The target is succinate dehydrogenase assembly factor 2 from Methylicorpusculum.

Target sequence (residues cited without a prefix): MANISQLRWQCRRGTLELDLMLMRYLEACYECASPDEQAWFVELLTLQDNVLMPLLMGEQQAETENLRFIVEKIRSVPPSQSVSP

Starting antibody Fv (heavy chain H: and light chain L:, each numbered sequentially): VH: DVQLQESGPSLVKPSQTLSLTCSVTGDSVSQLDWSWIRKFPGNRLEYMGFVDDDDYEGYNPSLKSRISITRDTSKNQYYLDLNSVTTEDTATYYCANKAYDYWGQGTLVTVSA VL: DIVLTQSPATLSVTPGNSVSLSCRASQSVALTLHWYQQKSHESPRLLIKYASQRMSGIPSRFSGSGSGTDFTLSINSVETEDFGMYFCQQIWRDPETFGGGTKLEIK

The predicted pose of the binder on its target:
């Protein structure tokens, strides 16, 4: 069973842009991803925000193929929508 | 800085409920997710469960339905209730944040007739 | 549950020598492994997070390495205050689990 509580905590960076992008990937993609992709996502989450933000905004490329893959996956997730009653 | 302190009874009889409080000072309780961990005699550590700032909680399946972790943000306190204890629940109980960089001092709870 | 096996169970060392402590996981935990020191009558102290990231305030003689299933905590030039228990913890899968510990003691 994936440790969703740790992942949710790790996705909460305190920056609206980071939180939204990371959380929507976690909710939409993570559980169905391969073990390798899951590991790359967790590796990405260990980066400091000043490194992570430019990667997710497309301003810099990640140094490894694995991190470049997961960054592109995260950036490709469409914004989630909610329906309020 | 954040400081955590566990409090509660040091002796509980079998079949009773073990109830502990983690009191947090410093940062707001609502900004940190909290876990309970216990250490048995013989140095074995066990993750018990957590509660977060959205009031989600999760428990180690080994504790099944015996465990409840709750919080009171107005008092900056987190609570552990473990029902139907046996002597195998004798341990030192810790609270810790989700990052595990803050731990309480631990409280030894002995379950004995 | 993911089982973490720490070895050796006890390690006797003369201060000034270097040591390595092993943590082996029953399945991959990627890099999501933490190392703790616990001295007698104290709470655990997080030394290394995510296999290799030393926590602020931890002396540089402590370092961590590994990923997947094999992890190592290294202590260069052990000091007298380093004696105690060392635990690894995985946070990759629920439930989170800890290793059985390595006791580091004075030779």
């Amino acid at each position: 069973m994936a440790n969703i509580s740790q992942l949710r905590w790790q996705c909460r960076r305190g920056t609206l842009e980071l939180d939204l992008m990371l959380m929507r990937y976690l909710e939409a993609c993570y559980e169905c991803a391969s073990p390798d992709e899951q590991a790359w996502f967790v590796e990405l989450l260990t980066l400091q925000d000043n490194v992570l933000m430019p990667l997710l905004m497309g301003e810099q490329q990640a140094e490894t193929e694995n991190l470049r893959f997961i960054v592109e996956k995260i950036r490709s997730v469409p914004p989630s929508q909610s329906v309020s009653p | 800085d954040v400081q955590l302190q566990e409090s509660g009874p040091s002796l509980v009889k079998p079949s009773q409920t073990l109830s502990l409080t983690c009191s947090v000072t410093g940062d707001s309780v609502s900004q940190l997710d909290w876990s309970w961990i216990r250490k048995f005699p013989g140095n074995r550590l066990e993750y018990m469960g957590f509660v977060d700032d959205d009031d989600y909680e999760g428990y180690n399946p080994s504790l099944k339905s015996r465990i409840s972790i709750t919080r009171d943000t107005s008092k900056n306190q987190y609570y552990l209730d473990l029902n139907s204890v046996t002597t195998e629940d004798t341990a030192t109980y810790y609270c810790a944040n989700k990052a595990y960089d803050y731990w309480g001092q631990g409280t030894l709870v002995t379950v004995s007739a | 549950d993911i089982v973490l096996t720490q070895s050796p169970a006890t390690l006797s060392v003369t201060p000034g020598n270097s040591v390595s402590l092993s943590c082996r996981a029953s399945q991959s935990v990627a890099l999501t492994l933490h190392w703790y020191q616990q001295k007698s009558h104290e709470s655990p102290r997080l030394l290394i997070k995510y296999a290799s990231q030393r926590m602020s305030g931890i002396p540089s003689r402590f370092s961590g390495s590994g990923s997947g299933t094999d992890f190592t905590l290294s202590i260069n030039s052990v000091e007298t205050e380093d004696f105690g228990m060392y635990f690894c913890q995985q946070i990759w899968r629920d439930p989170e689990t800890f290793g059985g510990g390595t006791k580091l003691e004075i030779k």

All structures and effects described here are predicted, and none rests on measurement.

For the H:D53→N + L:L31→Q + L:R93→G candidate, binding probably deteriorates, so the starting design remains the baseline. L:L31 rests against E43, whereas glutamine only brushes A39, V42 and E43. The other substituted positions stay peripheral, while H:D52 gains a salt bridge to R8 and L:D94 loses its packing against N3. Looser packing may explain the decline.

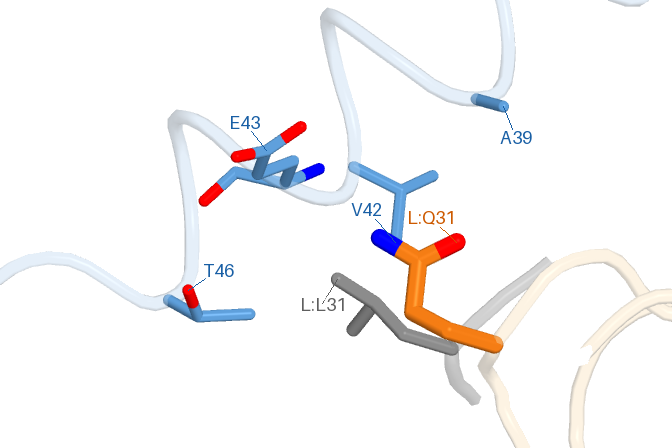
L:L31→Q beside A39, V42, E43 and T46, with the old side chain gray, the new one orange and target residues blue. Throughout, dashed lines are the polar contacts of just the one model drawn; the description keeps to bonds found in a majority of the models.

Relative to the baseline, H:D53→E + L:L31→P + L:E96→G sharply lowers predicted affinity. No reliable binding arrangement emerges, so any explanation rests on the former contacts. Glycine cannot reproduce the hydrogen bonds from L:E96 to N3 and Q6, and proline may distort the loop facing E43.

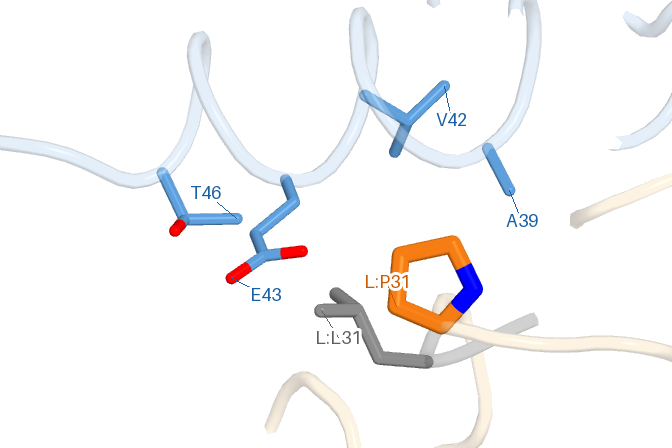
L:L31→P beside A39, V42, E43 and T46.

H:D33→N + H:K98→R + L:R93→A is likely an improvement, and becomes the baseline. H:N33 gives up a salt bridge to R12 but still lies against W9. H:R98 keeps the lysine's hydrogen bonds to S5 and Q6 and its packing against Q6 and W9, though not against S5, while L:A93 remains marginal. The flat guanidinium group of H:R98 may suit the W9 ring, but the contacts do not clearly explain the gain.

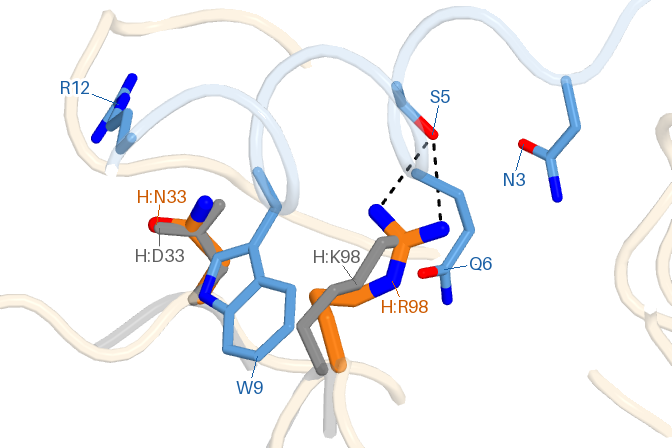
H:K98→R + H:D33→N with N3, S5, Q6, W9 and R12.

The next candidate modeled is H:D54→N + H:A99→L + L:I91→E, and it appears to impair binding severely, leaving the placement of the antibody uncertain. Asparagine lacks the charge that pairs H:D54 with R12, leucine may crowd W9, and glutamate puts a charge where L:I91 presses against Q6.

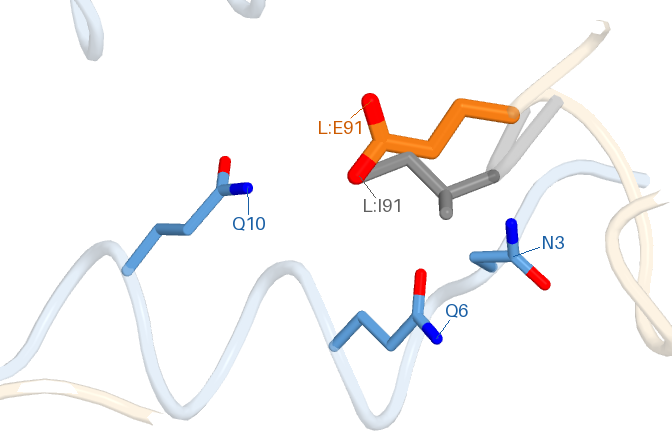
L:I91→E with N3, Q6 and Q10.

With H:N33→S + H:D54→Y + L:L31→I, binding probably improves, and all three substitutions enter the baseline. H:S33 preserves the contact with W9, as L:I31 does with E43. H:Y54 exchanges a salt bridge to R12 for packing against it. In this design H:D52 and H:D53 both form salt bridges with R12, so an aromatic surface may be more useful than another acid, although its contribution is not isolated.

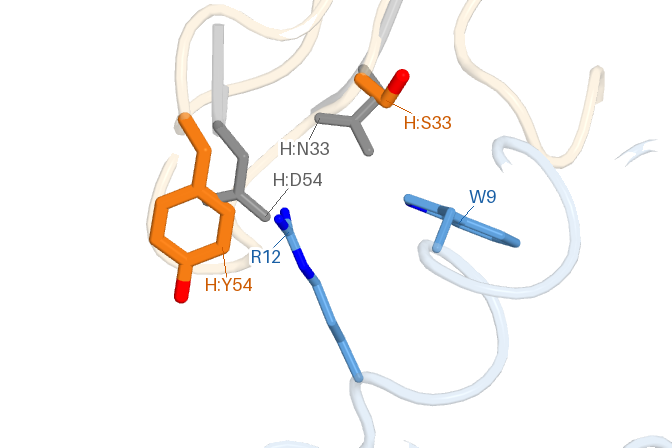
H:D54→Y + H:N33→S with W9 and R12.

Against this baseline, H:D52→S + L:T32→V + L:Y50→D greatly reduces computed affinity, and the complex cannot be modeled with confidence. Serine cannot maintain the salt bridge to R12, and valine removes a hydroxyl beside V42. Aspartate is probably too short to replace L:Y50, which hydrogen-bonds to Q10 and leans on T46.

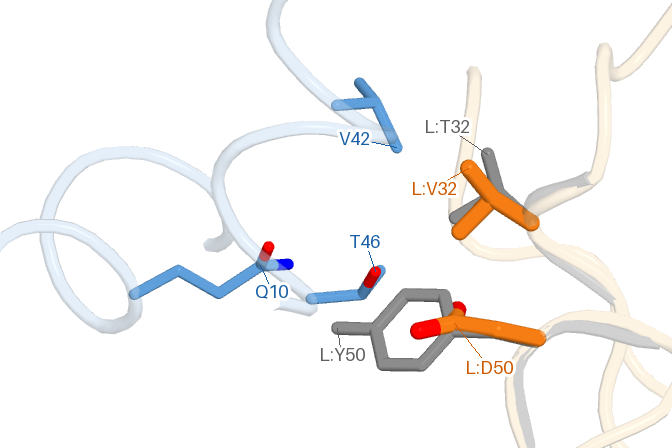
L:Y50→D + L:T32→V, overlaid on the baseline pose, with Q10, V42 and T46.

H:D52→Q + H:A99→I + L:T32→I is likely a major setback. The new contacts cannot be established, but an acidic partner of R12 is again removed. Isoleucine also adds branched bulk where smaller residues meet W9 and V42, possibly more than those sites accommodate.

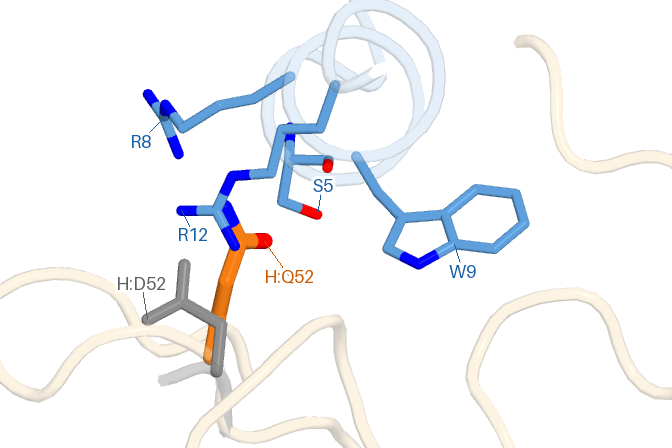
H:D52→Q, overlaid on the baseline pose, with S5, R8, W9 and R12.

When H:S33→K + H:D53→G + L:Y50→T is modeled, binding appears heavily impaired, with no dependable geometry. Lysine brings a positive charge next to W9 just as glycine removes a salt bridge to R12, a combination that may repel this basic stretch of helix. Threonine probably lacks the tyrosine's reach toward Q10.

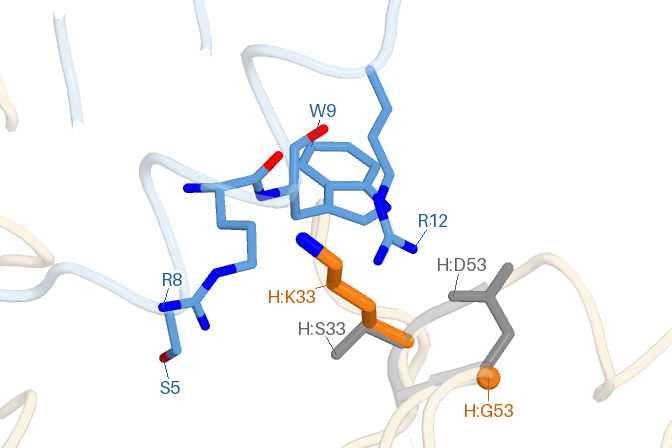
H:S33→K + H:D53→G, overlaid on the baseline pose, with S5, R8, W9 and R12.

For H:F50→R + H:Y54→P + L:W92→Y, binding probably deteriorates drastically, and the interface is left undefined. The rings that meet S5 and R12 are both removed. Tyrosine remains aromatic, but may cover less of Q38, A39 and V42 than L:W92 does.

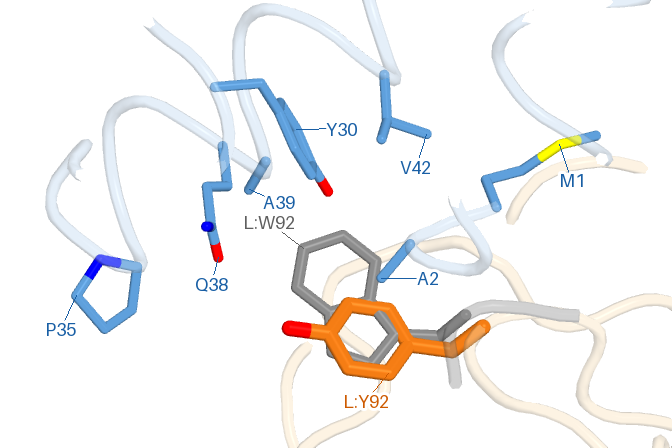
L:W92→Y with nearby target residues, including Q38, A39 and V42.

Compared with the baseline, H:D53→Y + L:W92→H + L:E96→Q lowers expected affinity steeply and yields no trustworthy complex. Plausible causes are the loss of a salt bridge to R12 and a smaller ring against Q38, A39 and V42. Glutamine could still hydrogen-bond to N3 and Q6, though perhaps less effectively than a carboxylate.

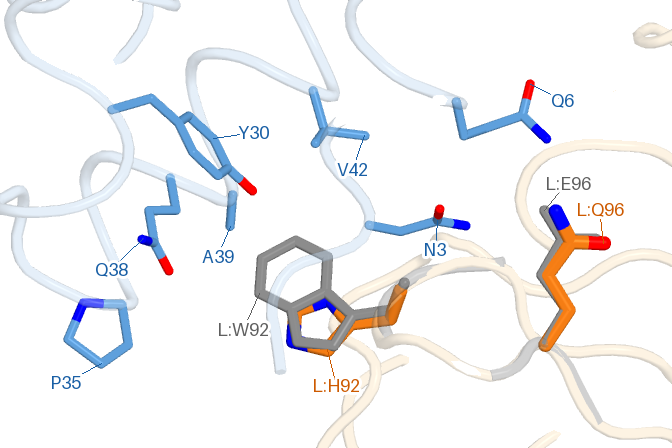
L:W92→H + L:E96→Q, overlaid on the baseline pose, with target residues including N3, Q6, Q38 and V42.

H:D52→Y + H:D53→Q + L:A93→Q is likely a severe setback, with no settled mode of binding. L:A93 only grazes M1 and N3, so suspicion falls mainly on the heavy-chain substitutions, which deprive R12 of its salt-bridge partners.

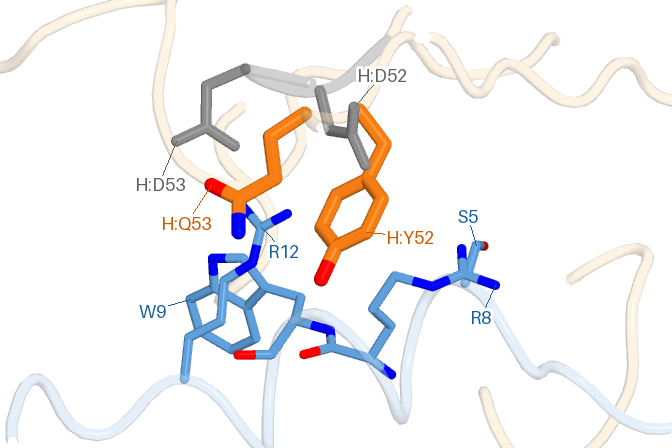
H:D52→Y + H:D53→Q, overlaid on the baseline pose, with S5, R8, W9 and R12.

Modeling H:S33→Y + H:Y54→L + L:D94→R suggests greatly weakened binding and gives no clear orientation. Tyrosine may be too large beside W9, and leucine offers R12 no aromatic face. L:D94 bonds to M1 through the backbone, so that contact alone does not reveal the effect of reversing its charge.

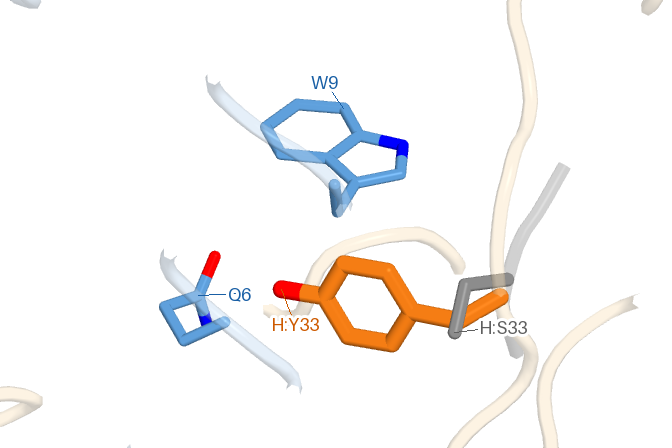
H:S33→Y, overlaid on the baseline pose, with Q6 and W9.

In the H:A99→D + L:Y50→G + L:I91→V candidate, binding probably declines sharply. Its contacts are unresolved, but aspartate would place a charge against the W9 ring, glycine leaves no side chain for Q10 and T46, and valine trims the surface available to Q6.

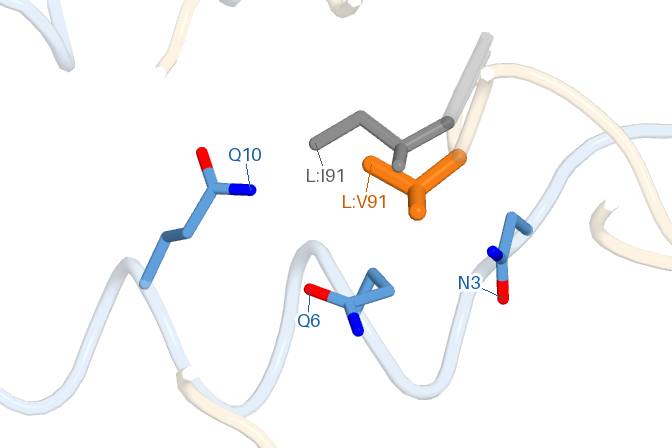
L:I91→V with N3, Q6 and Q10.

Set against the baseline, H:Y54→G + H:R98→F + L:S52→T greatly lowers predicted affinity, and no convincing fit is found. Glycine removes the ring beside R12, while a phenylalanine side chain cannot hydrogen-bond to S5. L:S52 has no persistent target contact, making it a less likely cause.

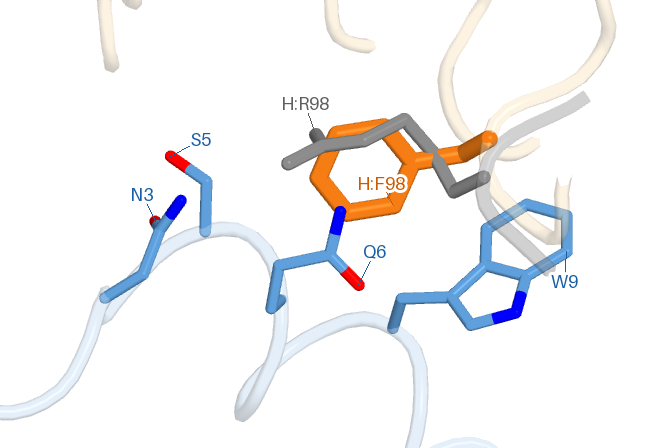
H:R98→F with N3, S5, Q6 and W9.

H:F50→L + L:Y50→N + L:I91→T is likely a large step backward, and its bound structure remains uncertain. Each substitution shrinks a side chain that lies against the target, at S5, T46 and Q6 respectively. Asparagine may also fall short of the hydrogen bond to Q10.

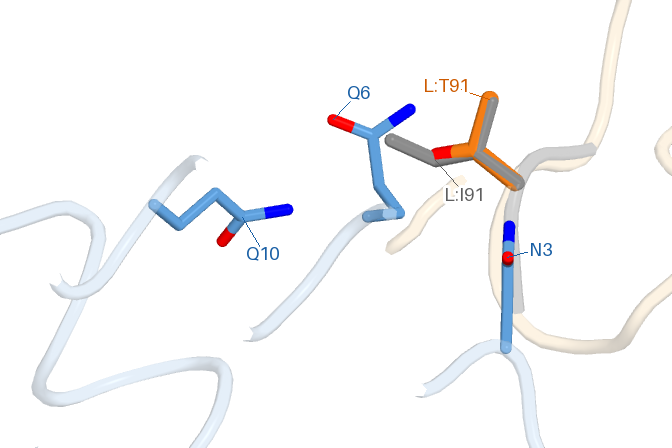
L:I91→T, overlaid on the baseline pose, with N3, Q6 and Q10.

The best design by predicted binding thus differs from the start by H:D33→S + H:D54→Y + H:K98→R + L:L31→I + L:R93→A, accumulated from the third and fifth candidates. Its interface is modeled with confidence.

Final sequence: VH: DVQLQESGPSLVKPSQTLSLTCSVTGDSVSQLSWSWIRKFPGNRLEYMGFVDDYDYEGYNPSLKSRISITRDTSKNQYYLDLNSVTTEDTATYYCANRAYDYWGQGTLVTVSA VL: DIVLTQSPATLSVTPGNSVSLSCRASQSVAITLHWYQQKSHESPRLLIKYASQRMSGIPSRFSGSGSGTDFTLSINSVETEDFGMYFCQQIWADPETFGGGTKLEIK

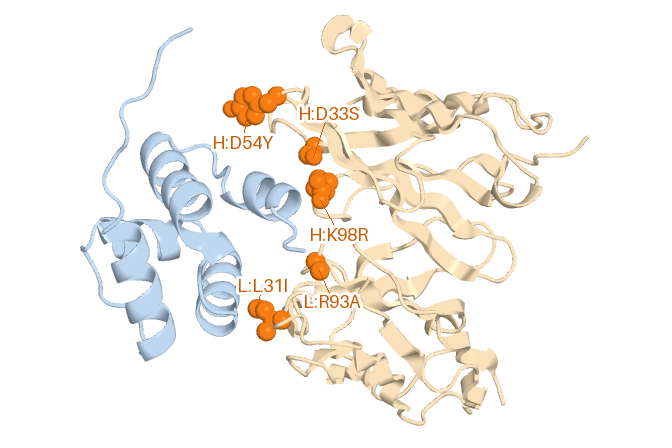
The whole final complex, with the target pale blue, the binder pale orange and side chains that differ from the start as orange spheres.

The predictions favor a binder that meets the target's N-terminal helix with both charge and close packing. R12 is best served by aspartates at H:52 and H:53 and a tyrosine at H:54. W9 appears to prefer small, uncharged neighbors at H:33 and H:99, together with an arginine at H:98 that also engages S5 and Q6. An aromatic H:F50 covers S5, while the hydrophobic L:I91 and acidic L:E96 hold N3 and Q6, and the L:D94 backbone bonds to M1.

Along the helix spanning Q38 to T46, the favored design keeps the large rings of L:W92 and L:Y50, the latter also reaching Q10, with an aliphatic side chain at L:31 and threonine at L:32. The predictions argue against neutralizing H:D52, H:D53 or L:E96, shrinking the aromatic contacts, or adding bulk or charge at H:33 and H:99. Because every candidate combines several substitutions, each of these preferences remains an inference from their joint effects.